Engineer: How does a binder cover exposed aromatic and aliphatic side chains while satisfying the charges and backbone groups around them? That is the problem at this site on Immunity protein 22, from the Chryseobacterium group.

The target is: MGLLSNILWAFQKKGYSSIEDFNKEITDYQTRILKEKASWEPHKVVIDAPEINVCYEAWIKGKEDIAVNETIIGDENEVFSEDNSDYDMFQVEFCAKLKADNGANFTALDLMYQLHNQVSHKELGDHIFFEGLTANDTEEQDNDLPLYFMYLGS

The starting minibinder, of 87 residues, is: MRRSFLSREERLERLYERLYSFLSGGMSREEAEELVRAVREAMRAVSPDLASFYASQIRRAAEEGDVEGALKNIELLRDQAEEARAQ

Here is the predicted structure of the unmutated complex.
């Protein structure tokens, strides 16, 4: 299963409404940093499934910042208790359900576009670099969707 | 805002420990120590973008037991560090 560690991207606090604009920015970024070693393959199928779950951590101000395609991990009352706040922000673990744009599989571009827009309005602190996905290879998945954990670097 | 994640330096130190453990399984401890030292020096020389990219590649290679891939990525990282120092 794809680890996607070879995709260089720095998340930004800016959503993209155009996948073409996003592709230009990620292409330009990889070219600037990796130069002749850049190997961006936007149309390569990287996950052969029509729907997946991806988990990640981010800070939010409260429940209103949870997207419709997200669930949180943990008891809501404990997660959003004042004892767990830091500067009026809560560190939350999210699980987002993503649907492939073509209904069948995720290309690298489709996946990175959705991941970017999924977190673009959340606080990541200095952990803004995409460092790939790790597949959950346990045999006890609850909903039969492939589950990934997103790694973020600083 | 207070950070709850490991700092960049803490994350890199964990990578170096993992890399040392991985490499020492297939080469002498002295050779593994020398390679880890070289990686540490190179990581200090490159931009955070490149440091994160190569940390991800090296971690993946170690997790997969891919000695050849780890060594290739270490060499590429060192080349980048040499370029950075020449500027």
């Amino acid at each position: 299963m794809g680890l996607l560690s070879n995709i260089l991207w720095a998340f930004q606090k800016k959503g993209y409404s155009s996948i073409e604009d996003f592709n230009k920015e990620i292409t330009d970024y990889q070219t600037r940093i990796l130069k002749e070693k850049a190997s961006w393959e936007p149309h390569k199928v990287v996950i052969d499934a029509p729907e997946i779950n991806v988990c990640y951590e981010a800070w939010i101000k409260g429940k209103e910042d949870i997207a419709v395609n997200e669930t949180i991990i943990g008891d809501e009352n404990e997660v959003f208790s004042e004892d767990n706040s830091d500067y009026d922000m809560f560190q939350v673990e999210f699980c987002a359900k993503l649907k492939a744009d073509n209904g069948a599989n995720f290309t690298a571009l489709d996946l990175m576009y959705q991941l970017h827009n999924q977190v673009s309005h959340k606080e990541l602190g200095d952990h803004i670099f995409f460092e790939g996905l790790t597949a959950n290879d346990t045999e006890e998945q609850d909903n039969d969707l492939p589950l990934y954990f997103m790694y973020l670097g600083s | 805002m207070r950070r709850s994640f490991l700092s960049r330096e803490e994350r890199l130190e964990r990578l170096y420990e993992r890399l040392y453990s991985f490499l020492s399984g297939g080469m002498s401890r002295e050779e593994a120590e020398e390679l880890v030292r070289a990686v540490r020096e190179a990581m200090r020389a490159v931009s955070p973008d490149l440091a994160s990219f190569y940390a991800s590649q090296i971690r993946r290679a170690a997790e997969e037991g891919d000695v050849e891939g780890a060594l290739k990525n270490i060499e590429l990282l060192r080349d980048q560090a040499e370029e950075a120092r020449a500027q």

Analyst: Every structure and binding verdict here comes from computation, not experiment. Each design is built on and compared with the best so far, the incumbent.

Engineer: True or false: the binder with P48→R + D49→E binds about as well as the start.

Analyst: False; predicted binding is far worse. In binder helix 3, R48 keeps proline's contact with target F129 and adds a hydrogen bond to the backbone of target S154. E49 still lies against target I33 and F129 but loses aspartate's hydrogen bond and packing with target Y29. Glutamate may be too long for that spot.

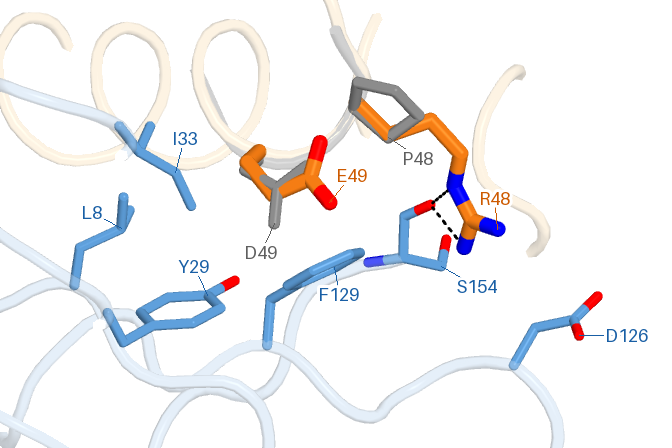
P48→R + D49→E near target Y29, F129 and S154, with old side chains gray, new ones orange and target residues blue. In every panel, a dashed line is a polar contact in that particular model; the text counts only contacts that most of the models share.

Engineer: Is E13→A + D49→E an improvement?

Analyst: No, a large predicted regression, with no reliable placement of the binder. Its E13, in helix 1, has no steady target contact to lose, so suspicion falls on the repeated substitution at 49.

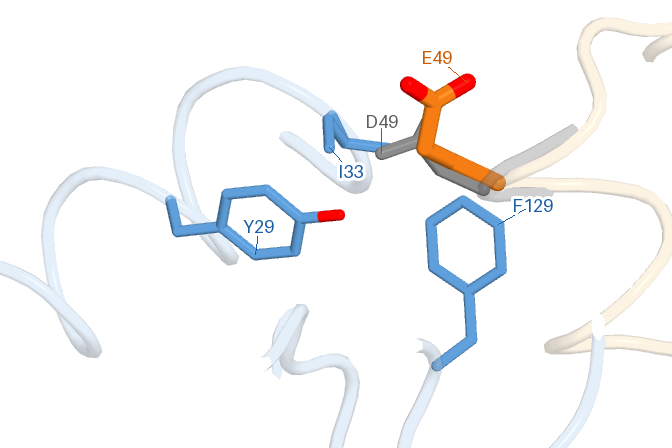
D49→E beside target Y29, I33 and F129.

Engineer: Consider R2→E + F5→M + R11→Q. Does it raise, lower or preserve binding?

Analyst: It lowers predicted binding sharply. In the incumbent's opening loop, R2 has no stable partner, while F5 rests on target E57, W59, Q91 and H127. Binder R11, in helix 1, forms a salt bridge with target E131. Losing the ring or the charge could matter, but the variant's position is too uncertain to tell.

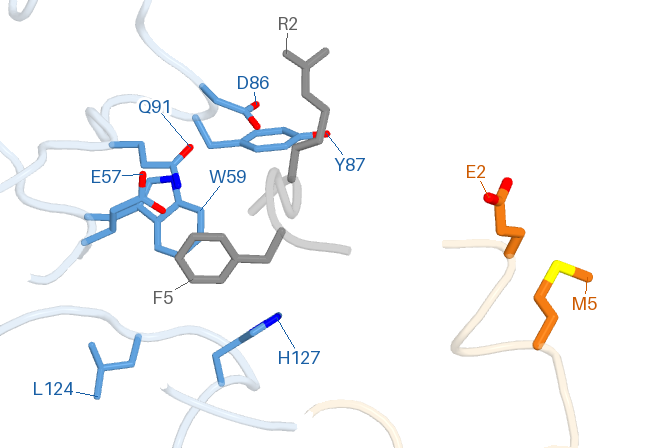
R2→E + F5→M laid onto the earlier pose, near target E57, W59, Q91 and H127.

Engineer: Is binding enhanced by S4→M + D49→E?

Analyst: No, it is predicted to diminish. Binder loop position 4 only grazes the target with either side chain. E49 again lets go of target Y29, and binder R60 loses target L3.

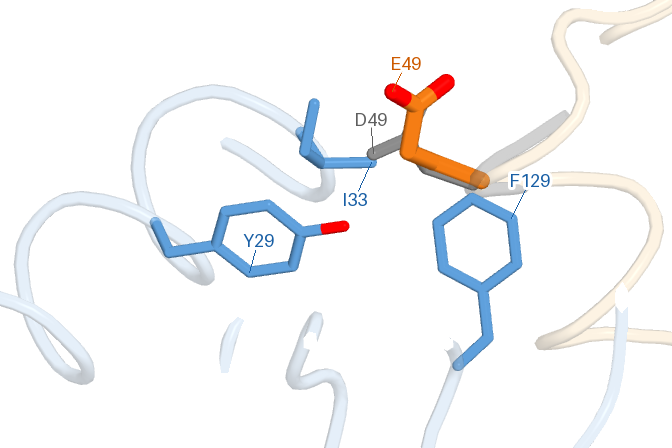
D49→E with target Y29, I33 and F129.

Engineer: Suppose I claim that R11→G + L50→I + R60→H binds about as well as the incumbent.

Analyst: False; modelled binding is much weaker. Glycine removes the salt bridge to target E131 and may loosen helix 1. In helix 3, I50 only brushes target I33, where leucine packs. H60 trades target L3 for Y151 and a hydrogen bond to the E131 backbone. Binder F5 and E63 gain contacts too, apparently without repaying the losses.

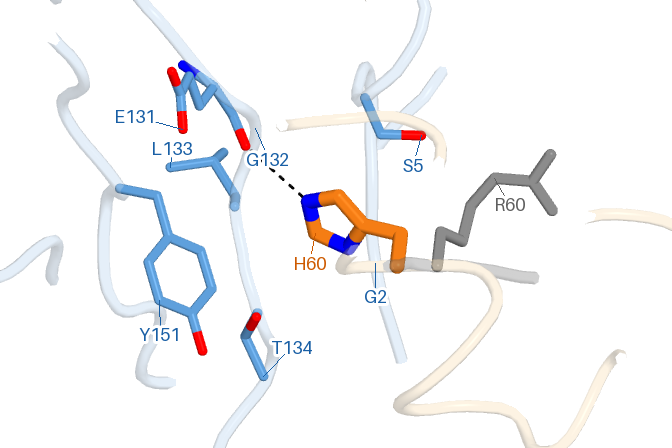
R60→H near target S5, E131 and Y151.

Engineer: Does R60→L + E64→D improve binding?

Analyst: No, the prediction is a steep decline. Both sit in binder helix 3. R60 lies along target L3 and S5, whereas leucine meets only target G2, and the shorter D64 loses a faint touch on L3. Reach may matter here.

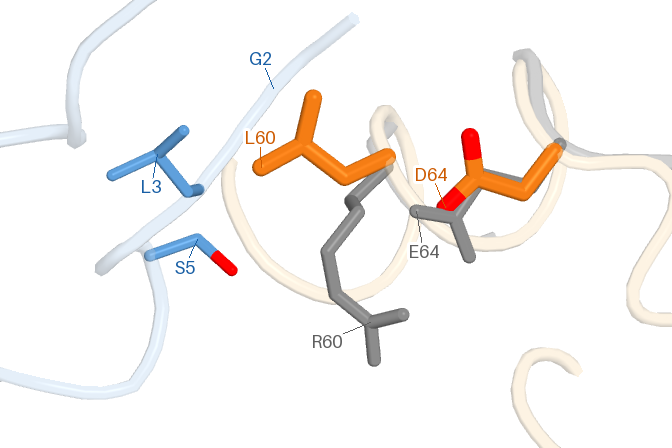
R60→L + E64→D near target G2, L3 and S5.

Engineer: Take R2→K + F53→L. Does binding rise, fall or hold?

Analyst: It is expected to fall. Binder F53, in helix 3, spans target N6, L8 and L34; leucine keeps only N6, suggesting that the ring is needed to reach the two target leucines. Binder K2 makes only glancing contacts, and R60 slips off target L3.

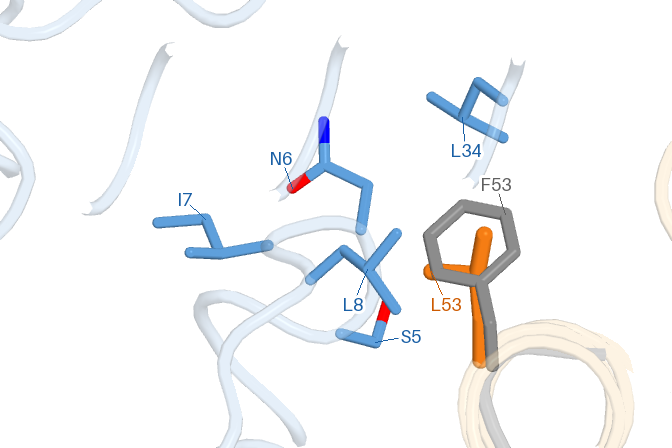
F53→L near target N6, L8 and L34.

Engineer: Does F5→T + D49→L + E83→Y enhance binding?

Analyst: No, predicted binding is greatly diminished, and no trustworthy pose emerges. Threonine removes the binder loop's ring, and leucine cannot hydrogen-bond to target Y29. Binder E83, in helix 4, has no steady contact beforehand. The effects cannot be separated.

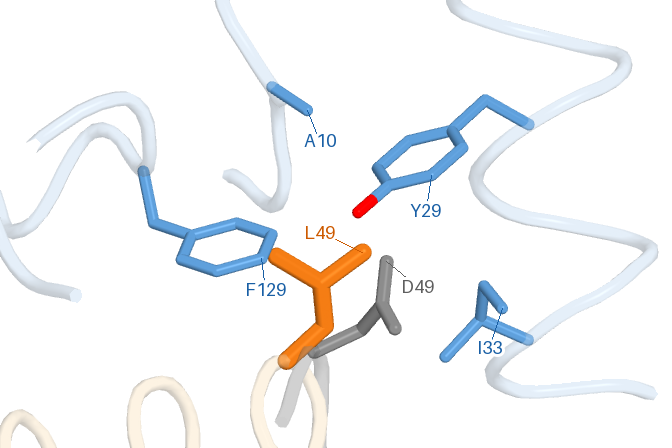
D49→L laid onto the earlier pose, near target Y29, I33 and F129.

Engineer: True or false: R3→Y + S52→T + R60→M roughly matches the incumbent.

Analyst: False; it is predicted to bind far worse, with no dependable arrangement to inspect. In the incumbent, loop residue R3 has no regular partner, while S52 in helix 3 sits against target F129 and hydrogen-bonds to target E131. Threonine's extra methyl might crowd that spot, or methionine might replace R60 poorly.

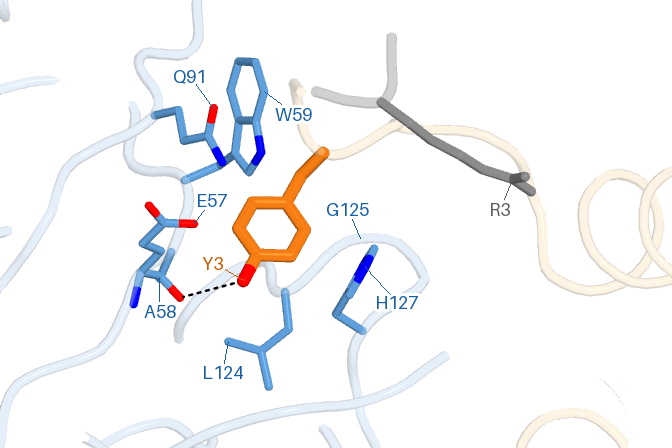
R3→Y with target W59, Q91 and H127.

Engineer: Is S4→M + P48→R + S56→F an improvement?

Analyst: Yes, a predicted improvement, and it becomes the incumbent. Binder R48 hydrogen-bonds to the backbones of target D126 and S154 while staying on F129; arginine's several donors suit backbone oxygens. F56, in helix 3, gives up serine's hydrogen bond to the target E131 backbone but lays a larger surface on target S5 and E131. M4 has no steady contact.

Elsewhere, binder E83 gains a salt bridge with target K35, and binder Q57 bonds to the target S5 backbone. Binder F5, L6 and R11 lose their links to target E57, H127 and E131, respectively. No substitution earns sole credit, but R48 is evidently tolerated here, with D49 intact.

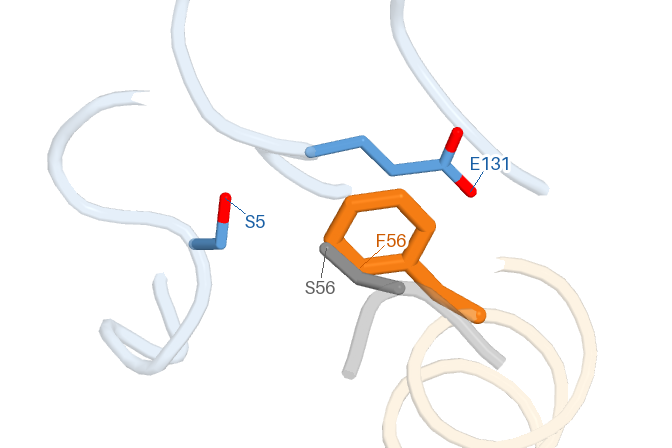
S56→F beside target S5 and E131.

Engineer: Consider R14→L + D49→E on this new incumbent. What happens to binding?

Analyst: Predicted binding drops. Binder position 14, in helix 1, holds no contact either way, while E49 once more loses target Y29. That recurring loss suggests aspartate has the length this hydrogen bond needs.

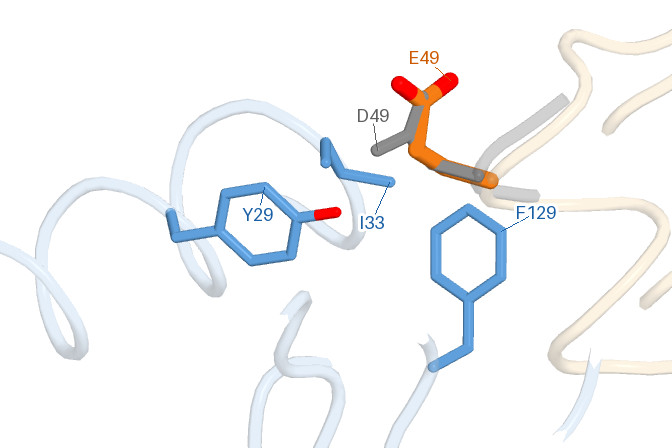
D49→E near target Y29, I33 and F129.

Engineer: Is binding enhanced by R11→Q + Q80→Y?

Analyst: Yes, in the prediction, and both substitutions carry forward. Binder R11, already without its salt bridge, hydrogen-bonds to target S154; glutamine, both donor and acceptor, keeps that bond and adds target H127. In helix 4, Q80 only skims target I33 and L34, whereas tyrosine packs against L34 and hydrogen-bonds to its backbone. Either or both could explain the gain.

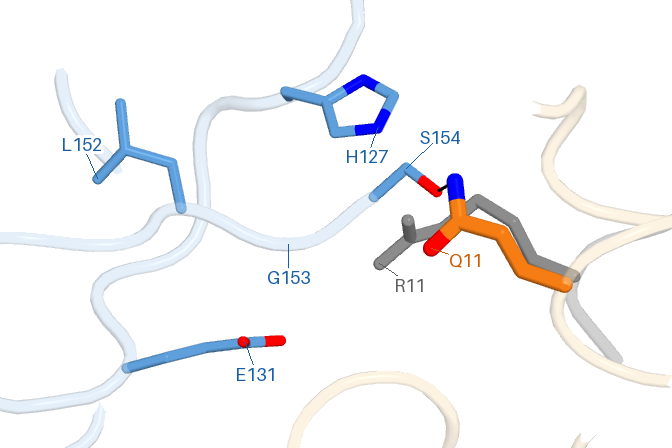
R11→Q near target H127, E131 and S154.

Engineer: My claim is that F5→Y + Y80→L binds about as well as that incumbent.

Analyst: False; computed binding is far weaker, and the binder shifts. Its Y5 leaves target H127, and L80 loses both links to target L34. Binder R8 and R48 lose hydrogen bonds to target S154, and Q11 to target H127, although R60 gains one to target S5. Either substitution might trigger the move.

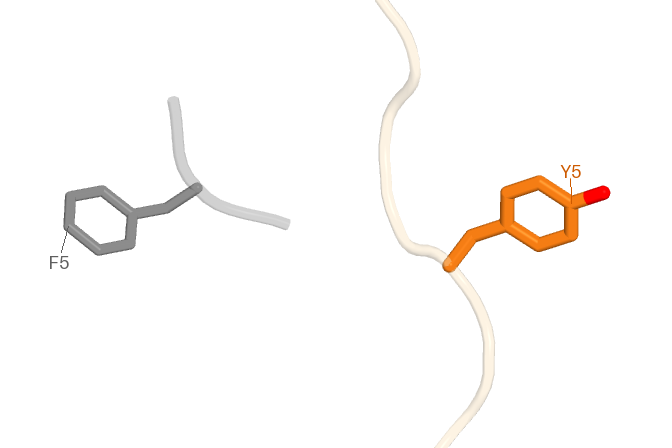
F5→Y, with the old binder laid onto the new pose.

Engineer: Does D49→M + Y80→W improve matters?

Analyst: No, it is a severe predicted regression without a credible pose. Methionine lacks the carboxylate that pairs with target Y29, and tryptophan is bulkier than tyrosine and has no hydroxyl. Both are plausible causes.

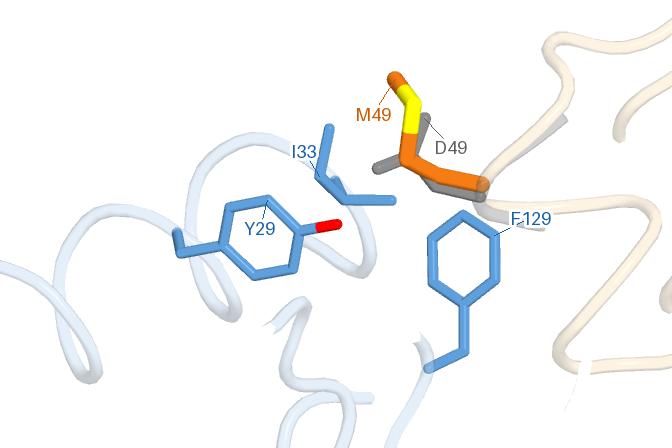
D49→M with target Y29, I33 and F129.

Engineer: Does M4→L + L6→I + L50→A raise, lower or preserve binding?

Analyst: It lowers modelled binding. In the binder's loop, position 4 stays marginal and I6 loses a light touch on target H127. A50 scarcely reaches target I33, and binder Y80 comes off neighboring target L34. L50 may help support that whole patch.

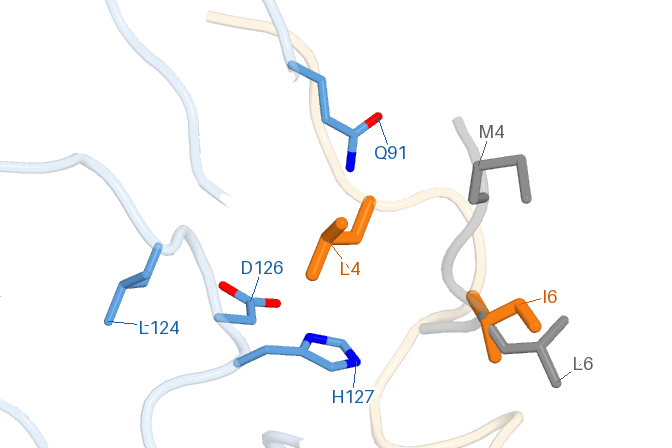
M4→L + L6→I near target Q91, L124 and H127, with the old binder laid onto the new pose.

Engineer: Which design is best overall?

Analyst: The one carrying S4→M + R11→Q + P48→R + S56→F + Q80→Y. It is predicted to bind far better than the start, with a confidently modelled interface.

Its sequence is: MRRMFLSREEQLERLYERLYSFLSGGMSREEAEELVRAVREAMRAVSRDLASFYAFQIRRAAEEGDVEGALKNIELLRDYAEEARAQ

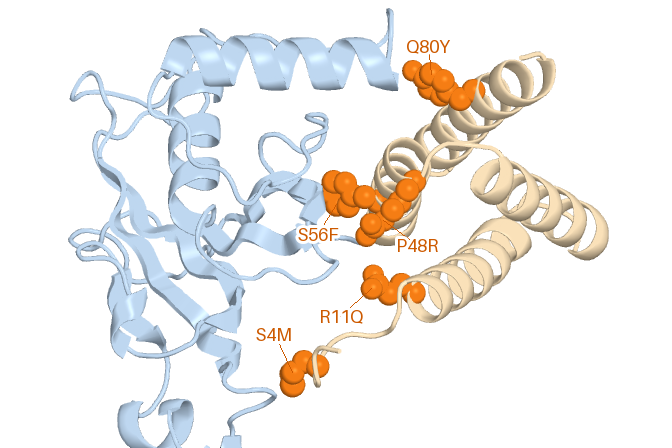
The final complex, with the target pale blue, the binder pale orange and side chains that differ from the start as orange spheres.

Engineer: What does this target want from a binder?

Analyst: The predictions favor an interface centered on binder helix 3: a short carboxylate at 49 for target Y29, leucine at 50 for target I33, and an aromatic ring at 53 for target L8 and L34. Around these, they favor arginine at 48 for the target backbone, phenylalanine at 56 and arginine at 60 over target S5, with binder R59 paired to target E131. On the flanks, they favor binder F5 and Q11 against target H127, and binder Y80 and E83 against target L34 and K35.

Substitutions always come in groups here, so each preference is an inference. The most consistent predicted warning is against replacing binder D49, even with glutamate. Designs that replace the binder's F5, L50, F53, R60 or Y80 also fare worse, even when the new side chain looks chemically similar.